Engineer: An arginine stands out at this site, its positive charge right beside a strip of leucines and isoleucines. The target is protein GrpE from unclassified Euryarchaeota, and the binder is a 70-residue minibinder.

Target sequence: MIEGKFRPINVKGEDEGVQDDPLEQEQDLEGRVKDLENELQYAKAEIANVGQRAARDRTESLRYGGSSLARRIIPIFDLLEKAVEVSDSDGANGSIIEGVKLTLENLRMSFEAEGISEIEALGKVFDPTCMEAIATIPCPDDKEPGSVVEVIESGYRMHERILRASRVVVAEGDP

Starting binder: DDLEEELEEAIDELKELIEELLELFEDEDGDDDEKERAFRKIARQFQKVKDLFMRVLAERARRFRRRSRR

Computed backbone of the complex, before any changes:
């Protein structure tokens, strides 16, 4: 067992060290100056590294600051579009329906201003990084194999970040 | 944040109102006055959600500017 938590005070202090030797004092001071210079260079490098990280974090915060809120509102677009569709076919509430459509368009414009946009999936080659295939069908004559033939639920992105994948039906085959 | 919490509650209420409307349309003999009232509730609630969303975005922009000055 090594007892490292207590050591006697050594009042004679390993006097072989010659604390009064001018040459050793000068060498000790030179060593301390070199150590401080190294610490200063390390601190300067760390400040620069912190500054670079802060700048990157700030840029990402500006680009993605509303993404959590957008993820909560996006499902409402699908539900509202369905509600408008079924109500519009009924013929009632014409001016109220137009008001909701206008409000929905204004909200979409606000999304675009924040960098949020709908993923264009229809007719594109299926891309699993931003789409989820929920079914496949035999390739229609007028479609390409491996392409999206129907969008069941629209996906959204904020700049490069996918907020929600599109849910799609894909034509069988390789593009 | 009280404003974001209010927005979340408003979104949940809007979802419930839309689901109620859609259930009315699943009943082929549904009452037209009831459908109309349900859609009016949705329209009012959607305007509230939109207004809250815009206020939350403005508040987040203010908080970001304060942090960036530190």
């Amino acid at each position: 067992m090594i007892e490292g938590k207590f050591r006697p005070i050594n009042v004679k202090g390993e006097d072989e060290g010659v604390q009064d030797d001018p040459l050793e004092q000068e060498q000790d001071l030179e060593g301390r100056v070199k150590d401080l210079e190294n610490e200063l260079q390390y601190a300067k490098a760390e400040i620069a590294n912190v500054g670079q990280r802060a700048a990157r974090d700030r840029t990402e915060s500006l680009r993605y600051g509303g993404s959590s809120l957008a993820r909560r509102i996006i499902p409402i677009f699908d539900l509202l579009e369905k509600a408008v569709e079924v109500s519009d076919s009924d013929g009632a509430n014409g001016s109220i329906i137009e008001g909701v459509k206008l409000t929905l368009e204004n909200l979409r414009m606000s999304f675009e201003a924040e960098g949020i946009s709908e993923i264009e999936a229809l007719g594109k080659v299926f891309d699993p990084t931003c789409m989820e295939a929920i079914a496949t069908i035999p390739c229609p004559d007028d479609k390409e194999p491996g392409s999206v033939v129907e969008v069941i639920e629209s996906g959204y992105r904020m700049h490069e970040r996918i907020l929600r994948a599109s849910r799609v039906v894909v034509a069988e085959g390789d593009p | 944040d009280d404003l974001e919490e209010e927005l979340e509650e408003a979104i949940d209420e809007l979802k419930e109102l839309i689901e109620e409307l859609l259930e009315l349309f699943e009943d082929e003999d549904g009452d037209d006055d009831e459908k109309e009232r349900a859609f009016r509730k949705i329209a009012r609630q959607f305007q509230k959600v939109k207004d809250l969303f815009m206020r939350v975005l403005a508040e987040r922009a203010r908080r970001f500017r304060r942090r960036s000055r530190r």

Analyst: That is the target's R72, on a mostly helical surface facing the binder's two helices. All structures and binding effects here are computed rather than measured, so they may be mistaken.

Engineer: What does L57I/E59H/R65L do to the binder?

Analyst: Predicted affinity falls. In helix 2, I57 meets the target's E114 as leucine does, and positions 59 and 65 have no lasting contact before or after. The binder's K50 loses the target's T103, but the contacts don't reveal which mutation is responsible.

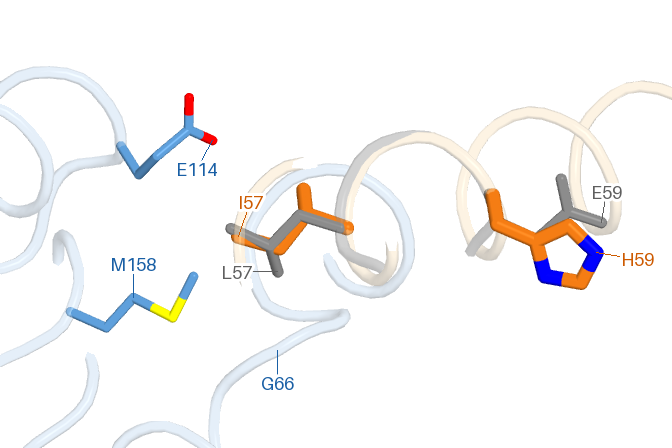
L57I and E59H near the target's G66, E114 and M158, with old side chains gray, new ones orange and target residues blue. Each close-up shows one of several predicted models, with close polar atoms joined by dashes; only those that persist from model to model count as bonds in the text.

Engineer: And L14K/L21Y/F25K, in helix 1?

Analyst: The modelled interface deteriorates sharply, leaving no reliable placement for the binder. In the parent sequence, L14 touches the target's I76, L21 its A83, and F25 its V86 and D90. Putting charges on this largely nonpolar face is a plausible cause.

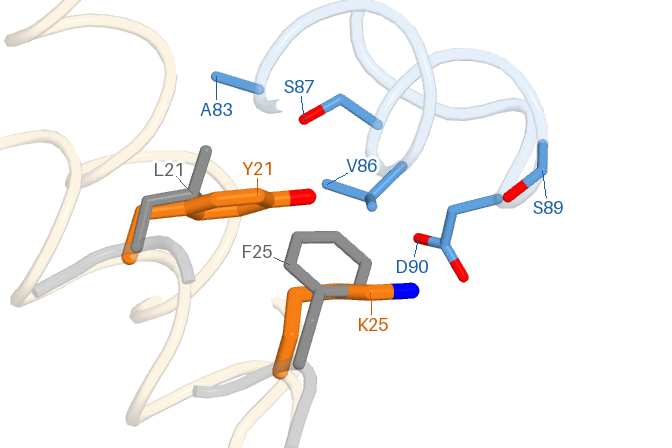
F25K and L21Y with the target's A83, V86, S87 and D90.

Engineer: How does E36M/F53Y fare?

Analyst: Computed binding goes down steeply, and the binder's position becomes uncertain. Its E36 ordinarily lies against the target's N93, while F53 nestles among the target's L69, I73, L107 and F111. That greasy pocket may have no partner for a tyrosine hydroxyl, though either mutation could contribute.

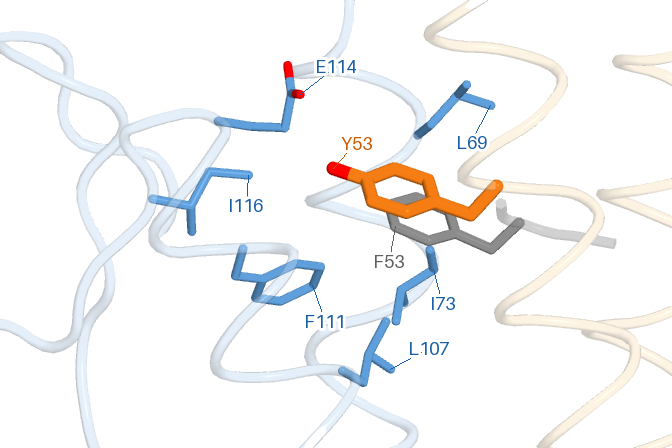
F53Y among the target's L69, I73, L107 and F111.

Engineer: What about I18V/K35R/F39V/F53L?

Analyst: Predicted affinity falls a long way, with no dependable complex. The binder's I18 normally covers the target's L79 and L80, F39 spans a patch including A83, I96 and V100, and K35 only grazes N93. Shrinking I18, F39 and F53 together probably leaves gaps.

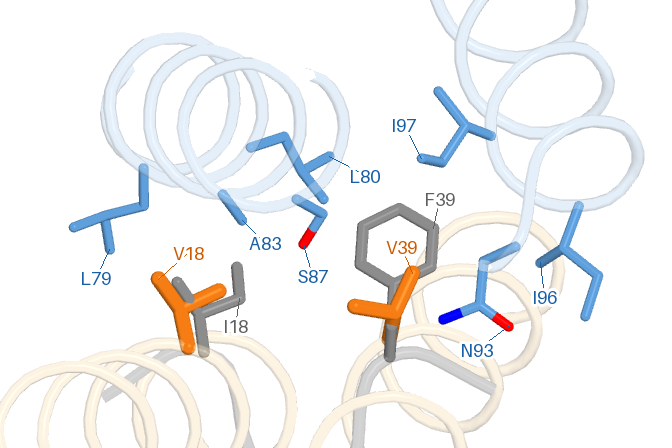
F39V and I18V beside the target's L79, L80, A83 and I96.

Engineer: What comes of L7F/V56A?

Analyst: The modelled interface improves, and this becomes the parent sequence. Where L7 in helix 1 only brushes the target's L69, F7 reaches L69, R72 and I73. A56 in helix 2 keeps valine's contact with L69, and the binder's K15 and V49 gain the target's L79 and I73, respectively. A larger ring and a smaller neighbor may fit well together.

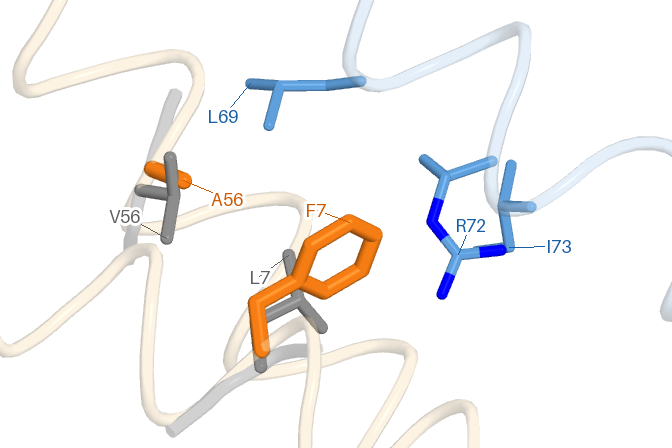
L7F and V56A around the target's L69, R72 and I73.

Engineer: What happens with E8K/K35L/F53I?

Analyst: Computed binding goes down heavily, and no convincing arrangement emerges. The binder's E8 forms a salt bridge with the target's R72, which lysine could turn into repulsion. K35 has little contact to lose, but branched isoleucine may fill the F53 pocket poorly.

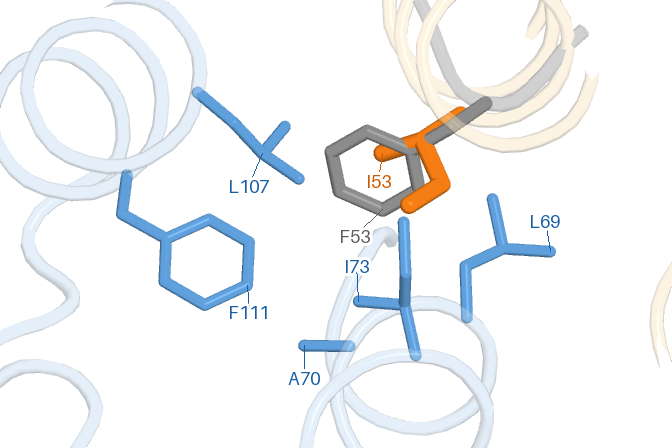
F53I with the target's L69, I73, L107 and F111.

Engineer: And F7L/F39L?

Analyst: Predicted affinity holds about level, and the parent sequence stays. L7 returns to skimming the target's L69, and L39 trades the broad hydrophobic patch for the target's S87 and N93. The binder's L57 gains the target's G66. These contacts don't explain why losing both rings costs so little.

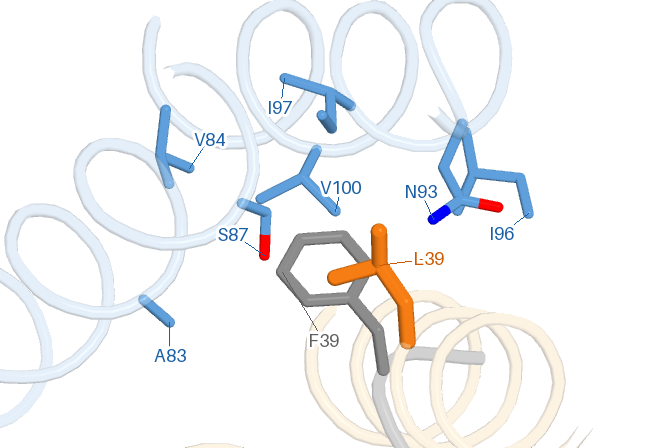
F39L near the target's S87, N93, I96 and V100.

Engineer: What does L14K/K15W give?

Analyst: A large fall in predicted affinity, without a credible bound position. Both binder residues normally touch the target's I76, and K15 also reaches L79. Both variants containing L14K lose their placement, suggesting that charge is unwelcome there, although tryptophan's bulk could also interfere.

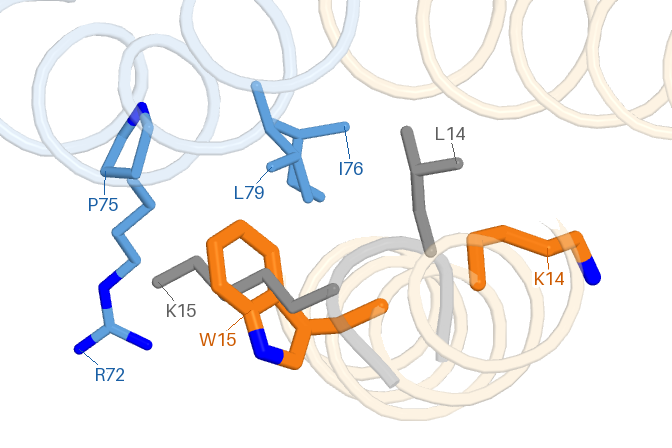
K15W and L14K beside the target's P75, I76 and L79.

Engineer: How about K15M/E36M/R67G/R70Q?

Analyst: The modelled interface deteriorates. M15 shifts from the target's I76 to P75 while keeping L79, and M36 meets the target's I96 instead of N93. Near the binder's tail, G67 loses a faint contact with the target's R58, and position 70 stays unengaged. No single cause stands out, but the complex persists with E36M, pointing toward F53Y in the earlier pairing.

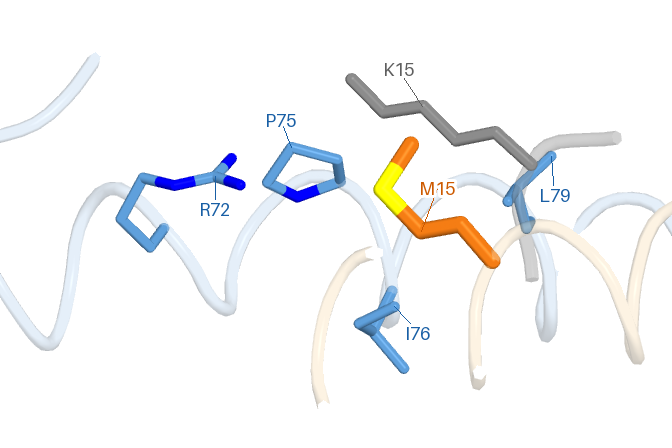
K15M with the target's P75, I76 and L79.

Engineer: What is the effect of E36D/A56Y/F64I?

Analyst: Computed binding goes down substantially. The shorter D36 leaves the target's N93 and hardly reaches I96. Y56 still meets the target's L69, and I64 keeps S61 and L62 while adding R58. The binder's F39 loses the target's S87 and I96, so tyrosine's bulk may be shifting the helix, though that is an inference.

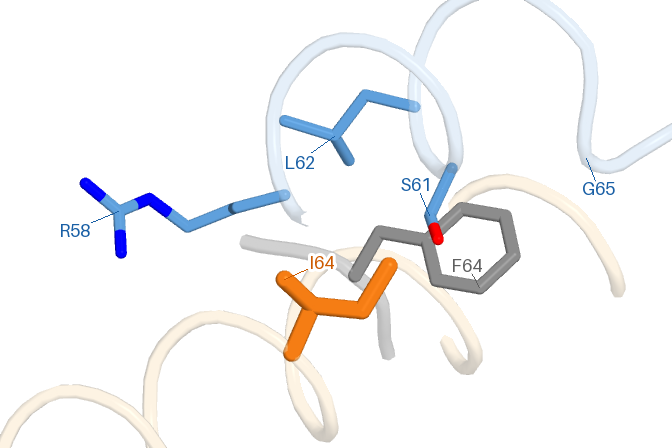
F64I beside the target's R58, S61 and L62.

Engineer: And E8A/F39L/F46N/F53K?

Analyst: Predicted affinity falls drastically, and the complex cannot be placed with confidence. The variant removes the salt bridge to the target's R72, shrinks F39, and replaces F46, which contacts the target's L80, T103, L104 and L107. It also puts a charge at the hydrophobic F53 pocket, which is probably costly.

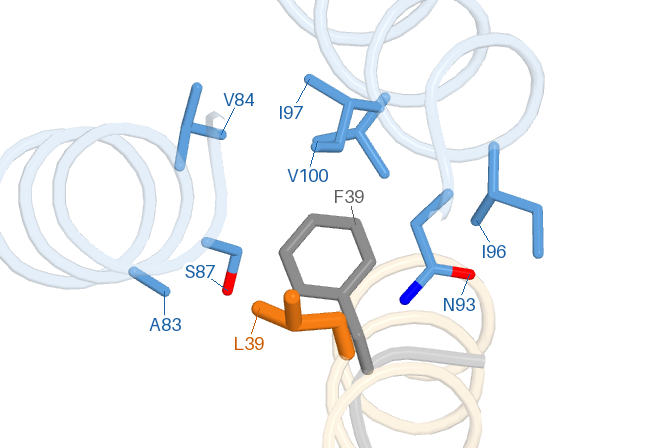
F39L with the target's A83, S87, I96 and V100.

Engineer: Where does E36D/V49N/F53I/F64Y lead?

Analyst: To a severely deteriorated modelled interface, with the binder's location unresolved. In the parent sequence, E36 touches the target's N93, V49 its I73, and F64 its S61 and L62. Polar N49 and a missing ring at 53 could both compromise the packing around the target's I73.

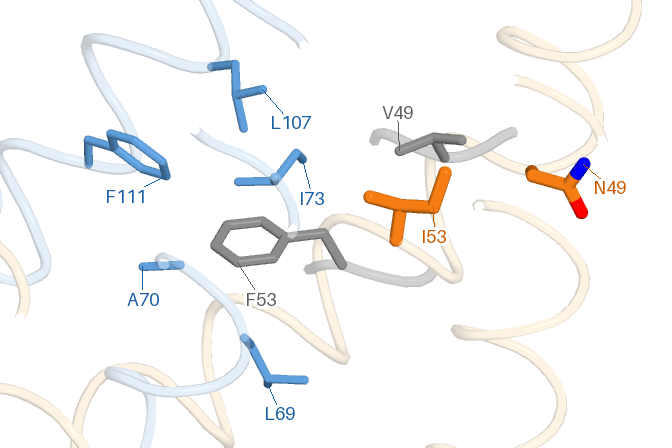
F53I and V49N near the target's L69, I73 and F111.

Engineer: What about A43R/F46N/F64T, in helix 2?

Analyst: Computed binding goes up, and all three mutations enter the parent sequence. Position 43 swaps a light touch on the target's I96 and V100 for one on T103. Of phenylalanine's partners, N46 keeps only T103 and T64 only L62. Meanwhile, the binder's K50 gains a hydrogen bond to the target's S110, and F25 reaches its I96. Smaller side chains may let the helices settle differently, but no mutation can be credited alone.

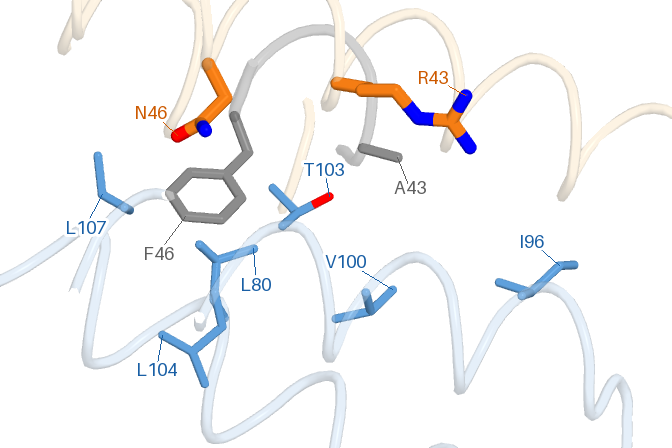
F46N and A43R near the target's L80, V100, T103 and L107.

Engineer: How does M54L/R60A/R65K compare?

Analyst: Predicted affinity falls. L54 keeps methionine's contact with the target's E114, and K65 gives up only a faint one with L62. A60, however, loses arginine's hydrogen bonds to the target's G65 backbone and S68, along with its contact with L69. That seems the likeliest cause, since alanine has neither the reach nor the side-chain donors.

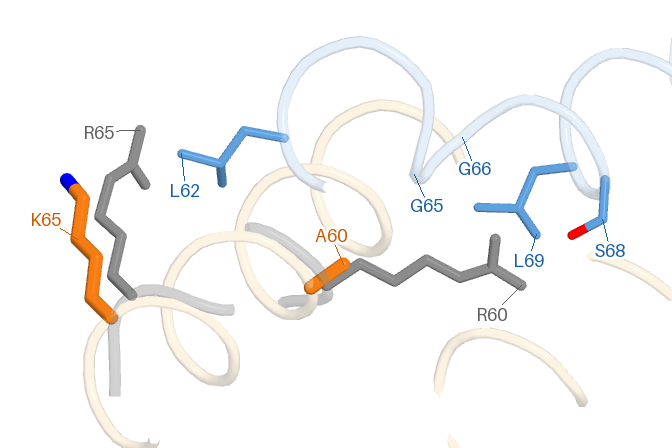
R60A and R65K beside the target's L62, G65, S68 and L69.

Engineer: And F7L/I11Y/F25W/F53Y?

Analyst: The modelled interface deteriorates greatly, leaving no trustworthy binding geometry. Besides shrinking F7, the variant enlarges I11, which sits against the target's I73 and I76, and F25, which meets its V86, S87 and I96. Crowding is possible, and the hydroxyl at 53 is again suspect.

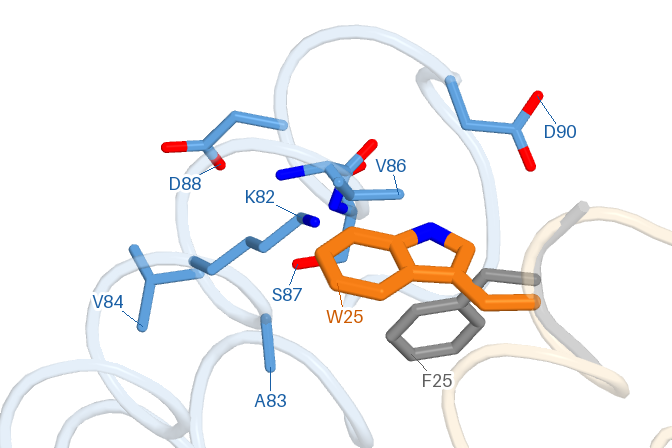
F25W near the target's A83, V86, S87 and D90.

Engineer: What does L14M/I42V/R70E do?

Analyst: Computed binding is essentially unchanged, so the parent sequence stands. M14 keeps leucine's contact with the target's I76, V42 picks up a glancing one with L80, and position 70 remains uninvolved. Position 14 seems to accept another nonpolar chain of similar size.

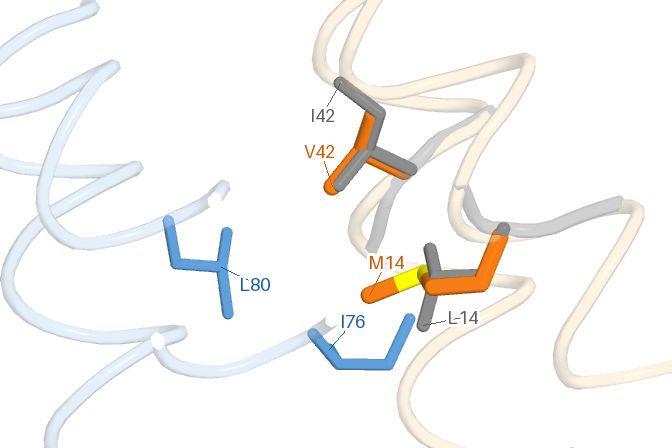
L14M and I42V with the target's I76 and L80.

Engineer: What about E8A/K35Q/F39L/K50I?

Analyst: Predicted affinity rises, making this the parent sequence. A8 gives up the salt bridge to the target's R72, while the binder's I11 gains contact with that arginine. Q35 keeps the target's I96, and L39 adds I96 to G99 and V100. I50 replaces lysine's hydrogen bonds to the target's N106 and S110 with close packing and retains L107. The binder's D32 also gains a hydrogen bond to the target's N93. Snugger nonpolar contact may outweigh the lost polar bonds, though the credit belongs to the set.

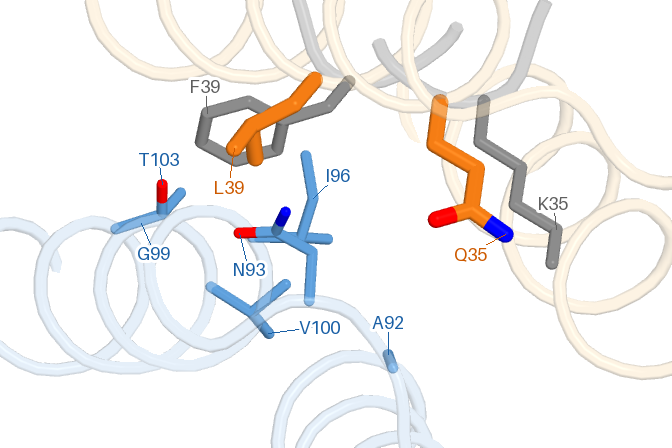
F39L and K35Q beside the target's N93, I96, G99 and V100.

Engineer: And K15E/F25L/T64I?

Analyst: The modelled interface comes out much the same, and the variant is not kept. On the target, E15 retains I76 and L79 but loses P75, L25 retains V86 and S87 but loses A92 and I96, and I64 adds S61 to L62. A new salt bridge between the binder's D12 and the target's R72 may offset the losses.

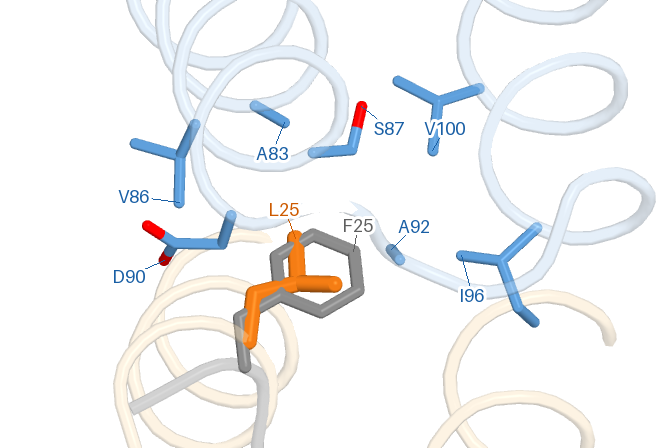
F25L with the target's V86, S87, A92 and I96.

Engineer: Which design comes out best overall?

Analyst: The one combining L7F/V56A, A43R/F46N/F64T and E8A/K35Q/F39L/K50I. Its predicted affinity is far above the starting binder's, and its interface is modelled with confidence.

Final binder: DDLEEEFAEAIDELKELIEELLELFEDEDGDDDEQERALRKIRRQNQKVIDLFMRALAERARRTRRRSRR

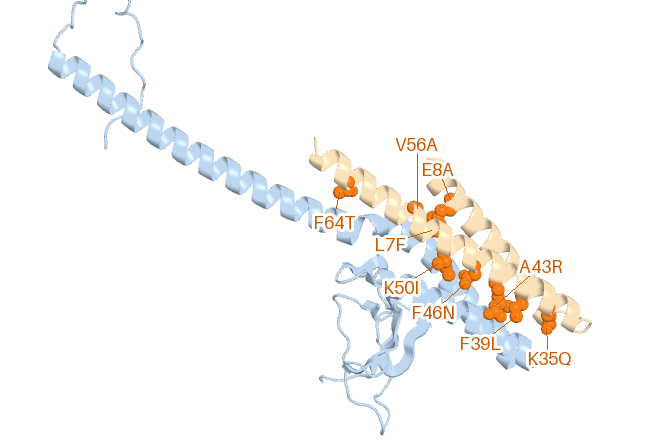
The whole final complex, with the target pale blue, the binder pale orange and side chains that differ from the start as orange spheres.

Engineer: So what does this target want from a binder?

Analyst: The predictions favor a long, mostly nonpolar face with polar anchors toward its ends. In helix 1, the binder's F7, I11, L14, I18, L22 and F25 cover the target from L69 through I76 and L80 to V86. Leucine appears tolerable at 7 and 25, and methionine at 14.

In helix 2, the clearest preference is phenylalanine at 53, against the target's L69 and F111. Every variant replacing it loses a reliable complex, though each carries other mutations too. The favored design also has leucine at 39 by the target's I96 and V100, isoleucine at 50 by L107, and alanine at 56 by L69. For hydrogen bonds, it pairs the binder's R60 with the target's G65 and S68, N46 with the T103 backbone, Q47 with N106, and D32 with N93.

The salt bridge from binder position 8 and the rings at 39, 46 and 64 appear dispensable. The predictions argue against replacing F53, putting lysine at 14, stripping away R60's side chain or crowding position 56.